Refining a minibinder against a Streptomyces flavodoxin-like protein

The target, a Streptomyces flavodoxin-like fold domain-containing protein: MATLLHIDSSLFPGEASSSRSVTAAFRKSWEEQHPEGTVIYRDLAAAPVPHITADAWSAGYAAPSERTPEQSAAFAARVKLIEELEQANAVLIGAPMYNFSIPSTLKAWLDSVLLLGRTAGETPSAKGNA

The starting minibinder, 94 residues long: MSSSSVPFIFLGKLSGPSESFEEALEAARSQASDIRRRLREEHGLDVGIGVFALRSGSSFLAAYAMFNEVDPIELAEKAVEVMKDYDDFLDSES

In silico complex, binder last:
């Protein structure tokens, strides 16, 4: 069964946003091609992901048994987002440009879901390489 | 680039397992070259495609960020038609 993770990040609602119009067209075509498919939708403007914190960041590199309660709570929020990405067969991201870059809300989502050793490759060796 | 429009990024699952990000990027570049050719030949859409790979569990997702001043709605629709050959149908596991 196909699963699409559809993420919008435009600050502007509906038809005032060209990125939302384009992702809607892509999603409609995708759903036509995958009639039994599931879509997980996130609107990062309406429901932003919190900016990553030191607890959430550090928890990703600590053994589960070594996490403080604050680290564990912060990391659980990241895990929910990572699991959405992991179950998706495809990801559709609306990425309008603000100040020559992606929206800050999209960057916050990326900071939460990119984790070395799980979603973003191997953690570099600390021995002799730093 | 202020004149470029990249209103969306599509990440599709790569066919078969890859052993590294380097192998995933090579496969994604080959796939992107094929998608670009087909969009041009089948639909008259001449786009550039930027590629990166993202790990998703035991698999990799290839990201296709499409560029050029084509109609972005038409591009979105036709890209899905072409990319269908490279997504979950080809990666379907019994």
């Amino acid at each position: 069964m196909a699963t699409l993770l559809h993420i919008d990040s435009s600050l502007f609602p509906g038809e005032a946003s060209s990125s939302r119009s384009v992702t809607a067209a892509f999603r409609k075509s995708w759903e036509e091609q995958h009639p039994e498919g599931t879509v997980i939708y996130r609107d990062l403007a309406a429901a932003p992901v919190p900016h990553i914190t030191a607890d959430a960041w550090s928890a990703g590199y600590a053994a589960p048994s070594e996490r403080t309660p604050e680290q564990s709570a912060a990391f659980a929020a990241r895990v929910k987002l990572i699991e959405e990405l992991e179950q998706a067969n495809a990801v559709l991201i609306g990425a309008p440009m603000y100040n020559f870059s992606i929206p800050s809300t999209l960057k916050a989502w990326l900071d939460s879901v990119l984790l070395l050793g799980r979603t973003a490759g191997e953690t570099p060796s600390a021995k002799g390489n730093a | 680039m202020s004149s470029s429009s990249v209103p969306f990024i599509f990440l599709g699952k790569l066919s078969g397992p890859s052993e590294s990000f380097e192998e995933a990027l090579e496969a994604a570049r080959s796939q992107a070259s094929d998608i670009r050719r087909r969009l041009r030949e089948e639909h008259g859409l001449d786009v550039g495609i930027g590629v990166f790979a993202l790990r998703s569990g035991s698999s990799f997702l290839a990201a296709y960020a499409m560029f050029n001043e084509v109609d972005p709605i038409e591009l979105a629709e036709k890209a899905v038609e072409v990319m269908k050959d490279y997504d979950d149908f080809l990666d379907s596991e019994s």

The site takes in a helical stretch of the target from S18 to Q33, a strand from A90 to G94 with its flanking loops, and a loop around R118 and T119. Every structure and binding effect here is computed, and none is measured. Each variant is built on the best design so far, called the parent, and compared with it.

Variant 1. The binder changes from I to M at position 9, in its first strand, and from A to N at position 76, in its second helix. The starting design cannot be placed reliably on the target, so neither residue has known partners. Grafting these replacements onto the parent loosens its predicted grip. The variant has no reliable placement either, so contacts cannot explain the loss, and both replacements are dropped.

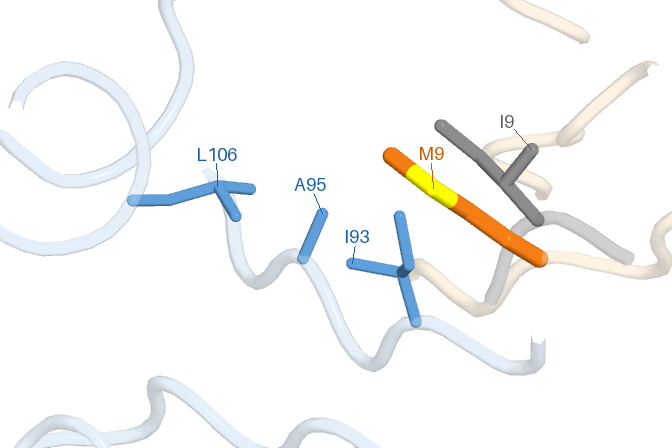
I to M at position 9 near target I93, A95 and L106, with the old side chain in gray, the new one in orange and target residues in blue. In every panel, a dashed line is a polar contact in that particular model; a bond that most other predictions lack is treated as absent in the text.

Variant 2. The same strand residue, its partners still unknown, changes from I to R at position 9. Owing to this replacement, the modelled complex weakens. Its arrangement remains uncertain. A long, charged side chain may suit this strand less well than a branched hydrophobic one, and I9 stays.

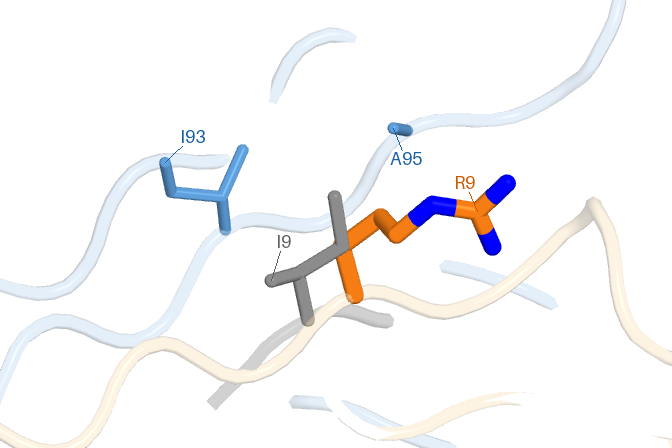
I to R at position 9, with target I93 and A95.

Variant 3. The replacements are L to M at position 11, in the first strand, and D to L at position 88, in a loop. Neither old residue has defined contacts. Should the binder carry both, its affinity is predicted to rise. A credible pose now emerges: M11 lies against target V91 and forms a backbone hydrogen bond with it, while L88 grazes target N89 and A90. Pairing between strands may help to fix the binder in place, though neither replacement can be credited alone. This variant becomes the parent.

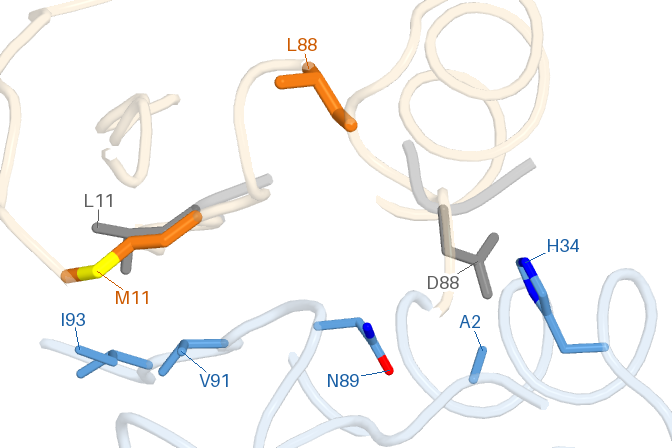
L to M at position 11 and D to L at position 88, with target H34, N89, V91 and I93.

Variant 4. The binder takes F to L at position 8 and G to L at position 57. F8, in the first strand, nestles against target V22, F26 and L92, and the loop residue G57 brushes target R118. The double replacement severely compromises predicted affinity, and the pose becomes unreliable. Leucine may underfill the space left by the ring, or crowd a loop that needs glycine's flexibility. The parent is kept.

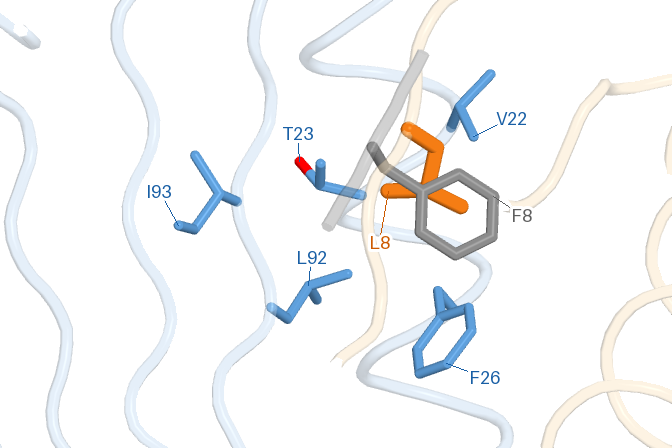
F to L at position 8, with target V22, F26 and L92.

Variant 5. Just before the first strand comes P to L at position 7, where the proline shares a backbone hydrogen bond with target A95. Predicted affinity, with the parent as reference, decreases, and the binder loses its defined placement. Leucine offers the same backbone carbonyl, so proline's advantage may be the rigidity that holds this group in position. P7 stays.

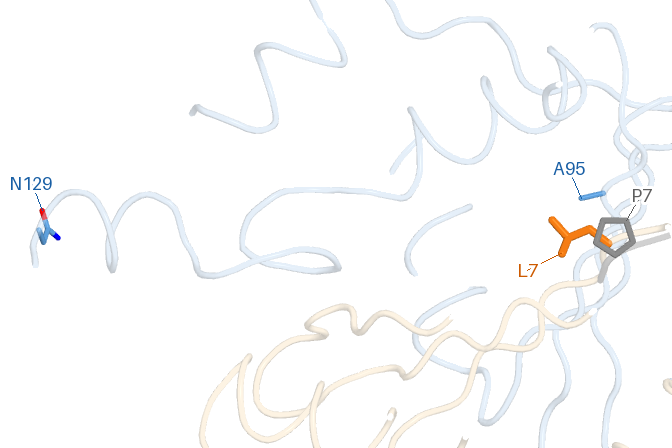
P to L at position 7, with target A95 and N129.

Variant 6. The second helix receives M to L at position 83, where methionine makes no lasting contact with the target. Due to this replacement, the computed interaction is reinforced. L83 rests against target F26. The shorter, branched side chain probably settles on the aromatic ring more readily than flexible methionine does. L83 is carried forward.

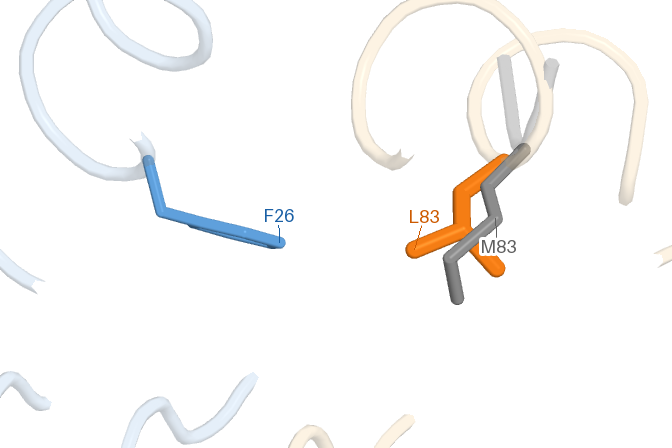
M to L at position 83, with target F26.

Variant 7. The replacements are S to A at position 56, in the second strand, and L to D at position 88. S56 lightly contacts target E86, R118 and T119, while L88 skims target N89 and A90. Grafting the pair onto the parent greatly loosens its predicted grip, leaving no dependable pose. Losing a hydroxyl among polar neighbours could matter, as could the added charge, but such faint contacts do not settle the cause. Neither replacement is kept.

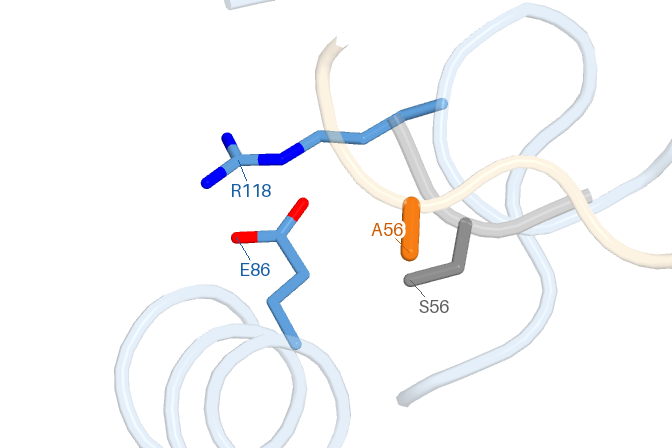
S to A at position 56, with target E86 and R118.

Variant 8. The second helix takes A to Y at position 76, where alanine fits against target V22, A25 and F26. Owing to this replacement, the modelled complex weakens sharply and its arrangement becomes uncertain. The two helices appear to approach closely enough for a methyl group but not for a ring. A76 stays.

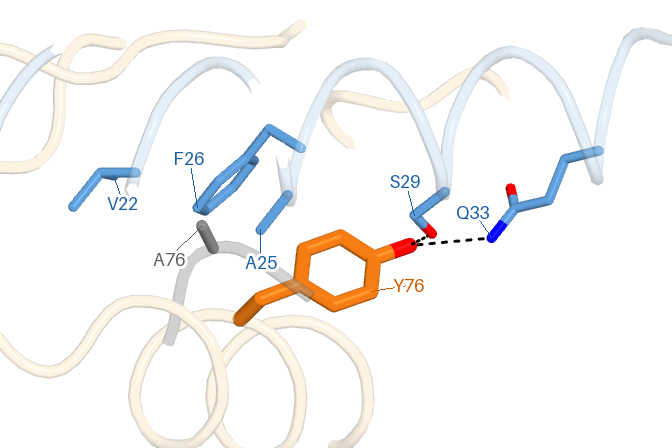
A to Y at position 76, with target V22, A25, F26, S29 and Q33.

Variant 9. Further along that helix comes E to Y at position 81, where glutamate has no persistent target partner. Should the binder carry this tyrosine, its affinity is expected to rise. Y81 lies against target Q33. The ring probably supplies a broad contact surface, and removing a negative charge near target E32 may also help. This variant becomes the parent.

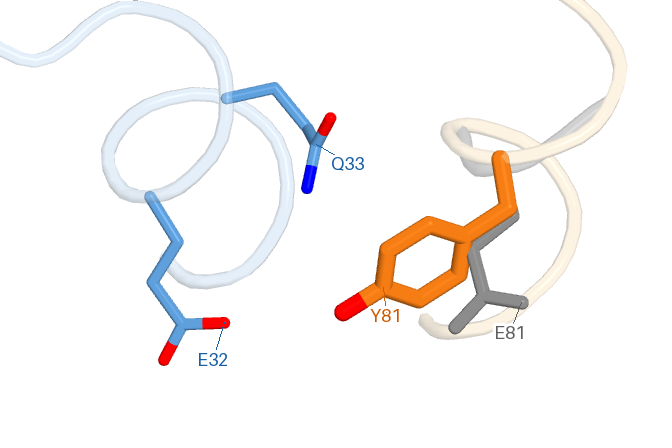
E to Y at position 81, with target E32 and Q33.

Variant 10. The sole replacement is F to M at position 8, whose ring sits among target V22, F26 and L92. It badly compromises predicted affinity. M8 gives up those partners and only grazes target I93. Binder V6 also loses target V22, although binder L61 gains target L85. Hydrophobicity alone seems insufficient here, and the ring's bulk and flat shape probably matter. F8 stays.

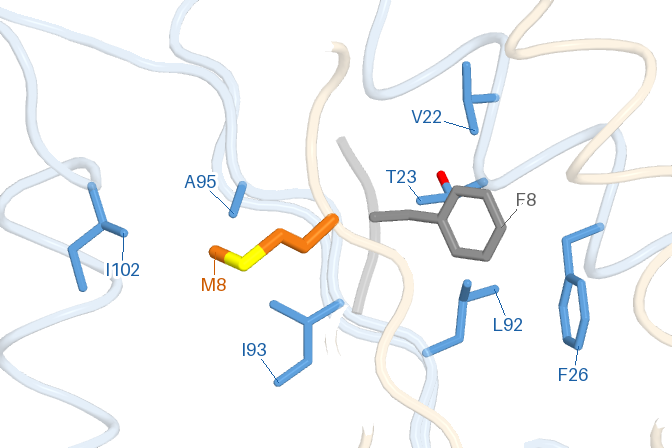
F to M at position 8, with target V22, F26, L92 and I93.

Variant 11. The first strand receives G to Q at position 12, where glycine just reaches target N89. Relative to the parent, predicted affinity increases. Q12 makes only light contact with target N89 and A90, but nearby binder F10 now leans on target V91. The benefit may be indirect, since replacing flexible glycine often steadies a strand. Q12 is carried forward.

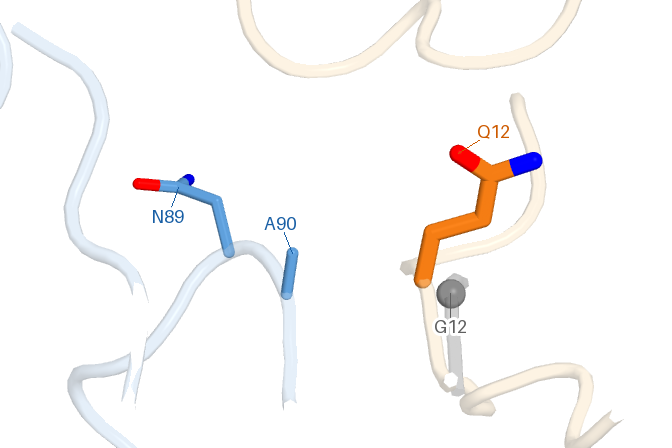
G to Q at position 12, with target N89 and A90.

Variant 12. The binder takes R to Y at position 55, in the second strand, and A to K at position 79, in the second helix. R55 lies along target R118 and T119 and hydrogen bonds to the backbones of target T119 and E122, while A79 touches target F26. Due to these replacements, the computed interaction is heavily undermined, and no trustworthy pose remains. Tyrosine may fit the loop poorly, or lysine may bring bulk and charge to a tight hydrophobic contact. Both are discarded.

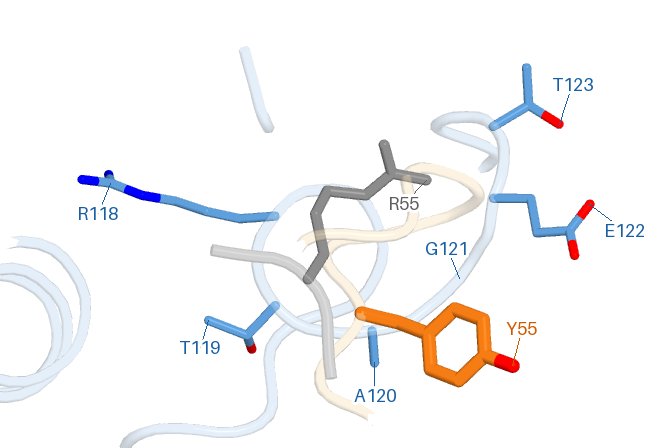
R to Y at position 55, with the variant laid onto the parent's pose beside target R118, T119 and E122.

Variant 13. The replacements are F to V at position 8 and F to Y at position 21, in the first helix. F8 contacts target V22, F26 and L92. F21 rests on target A120, G121 and E122, with a backbone hydrogen bond to E122. Grafting both onto the parent loosens its predicted grip considerably. V8 retains only V22, whereas Y21 keeps all its predecessor's partners except A120. Binder F10, A79 and V80 lose target V91, F26 and W30 respectively, while binder K13 and P72 gain target N89 and V22. An underfilled position 8 would fit variant 10, though the tyrosine may contribute. The parent is kept.

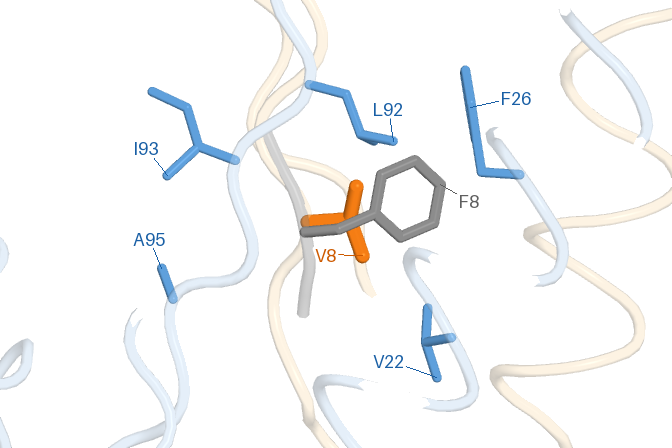
F to V at position 8, with target V22, F26 and L92.

Variant 14. P to L at position 7 is combined with A to L at position 76. P7 hydrogen bonds to the backbone of target A95, and A76 sits against target V22, A25 and F26. Owing to the pair, the modelled complex weakens markedly and loses its defined pose. L7 was unfavourable alone in variant 5, and L76 may add crowding between the helices. Neither is retained.

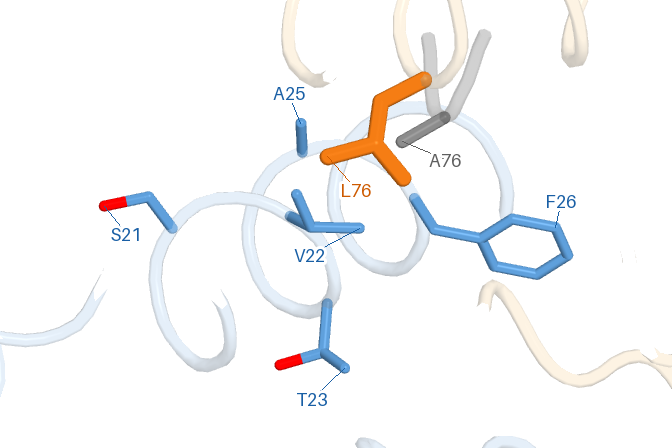
A to L at position 76, with the variant laid onto the parent's pose beside target V22, A25 and F26.

Variant 15. The first helix takes F to M at position 21, where the ring covers target A120, G121 and E122. Should the binder carry this methionine, its predicted affinity will hold roughly steady. M21 loses that packing but preserves the backbone hydrogen bond to E122, suggesting that the ring adds little. With no clear gain, F21 stays.

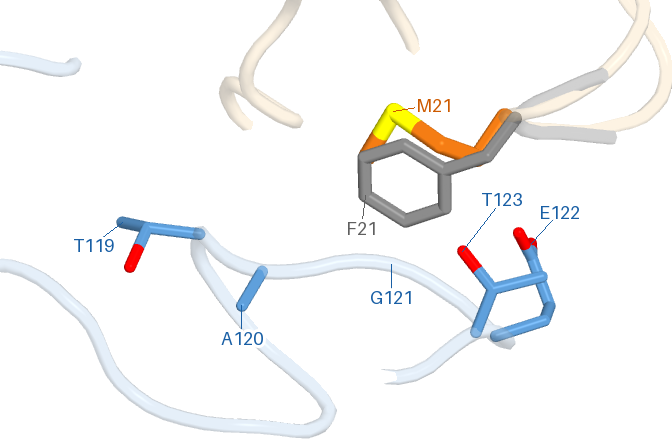
F to M at position 21, with target T119 through T123.

Variant 16. The replacements are L to S at position 61, in the third strand, and E to M at position 77, in the second helix. L61 contacts target L85, and the backbone of E77 hydrogen bonds to target S29. Together they strongly compromise predicted affinity. M77 keeps the bond, but S61 has no stable partner. Binder F10, F21 and L54 lose packing against target V91, E122 and L114 respectively, while binder D87 gains a hydrogen bond to target H34. Serine may leave the sheet poorly supported, although the two effects cannot be separated. The parent is kept.

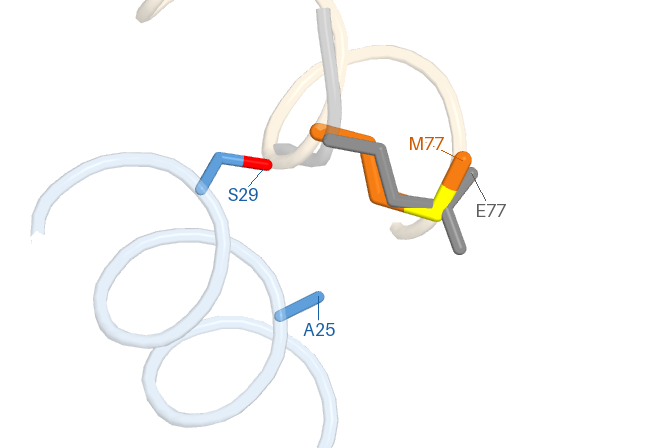
E to M at position 77, with target A25 and S29.

Variant 17. The binder takes F to E at position 8 and A to L at position 76. Both old residues contact target V22 and F26, with F8 also reaching L92 and A76 reaching A25. Predicted affinity, with the parent as reference, decreases steeply, and the binder can no longer be placed with confidence. Burying a charge and crowding the helices are both plausible causes. Both replacements are dropped.

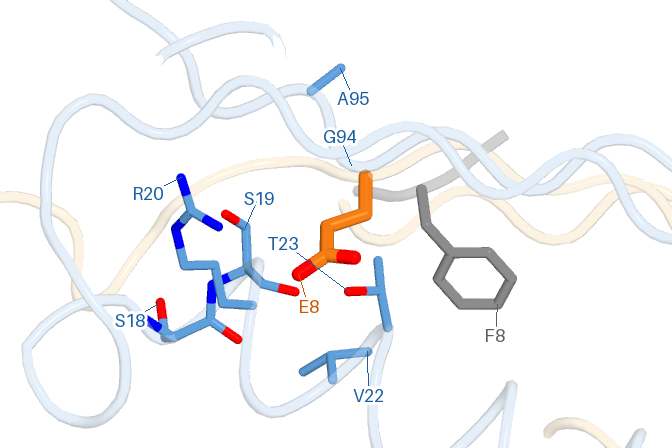
F to E at position 8, with target S19, V22, T23 and A95.

Variant 18. Adjacent loop residues change, D to T at position 87 and L to D at position 88. D87 brushes target H34, and L88 by now has no consistent partner. Due to these replacements, the computed interaction is reinforced. Neither new residue holds a steady contact, although binder F10 gains target L92. The contacts do not clearly explain the improvement, but they do show that a favourable design can carry D88, which was part of the unfavourable pair in variant 7. Both replacements are kept.

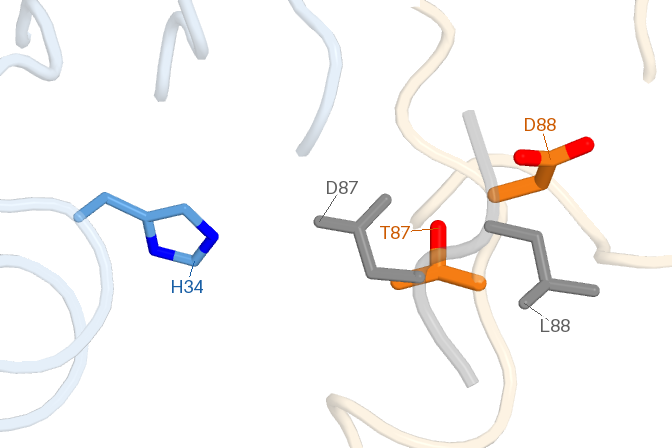
D to T at position 87 and L to D at position 88, with target H34.

Variant 18 is the best design overall, with a confidently modelled interface and far better predicted binding than the start. It carries M11, Q12, Y81, L83 and T87, and position 88 is back to its original aspartate.

The final sequence: MSSSSVPFIFMQKLSGPSESFEEALEAARSQASDIRRRLREEHGLDVGIGVFALRSGSSFLAAYAMFNEVDPIELAEKAVYVLKDYTDFLDSES

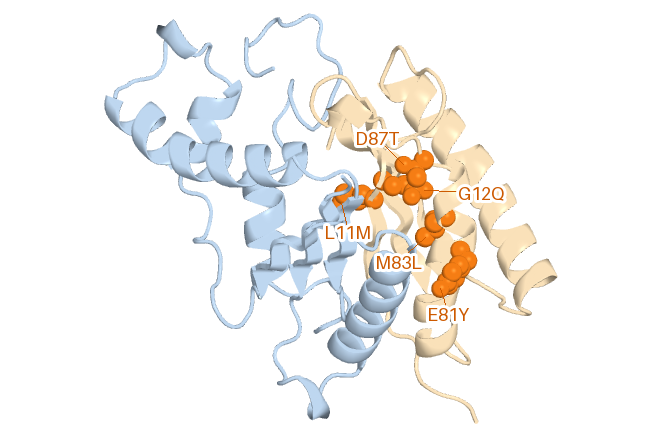
The final complex, with the target in pale blue, the binder in pale orange and the side chains that differ from the start as orange spheres.

The predictions favor a binder that pairs a strand with the target's strand while covering the hydrophobic surface around target V22, F26 and L92. Binder P7, I9 and M11 form backbone hydrogen bonds with target A95, I93 and V91 respectively. Proline is preferred to leucine at position 7, and glutamine to glycine at position 12. F8 and F10 supply aromatic packing, and every variant that replaces F8 fares much worse.

Along the binder's second helix, the models favor small residues where the approach is close, with A76 and probably A79 facing target F26. Larger hydrophobic residues surround them: I73 meets target S21 and V22, V80 spans target F26, S29, W30 and Q33, and L83 adds to the cover of F26. Y81 suits the polar edge, lying against target Q33 and hydrogen bonding to target E32. On the second strand, L54 meets target L114 and R55 holds the target's R118 and T119 loop, while position 21 in the first helix tolerates methionine.

The predictions argue most clearly against losing the ring at position 8, adding bulk at position 76 or putting arginine at position 9. They also counsel caution at positions 55, 56, 57, 61, 77 and 79, although those were changed only in pairs.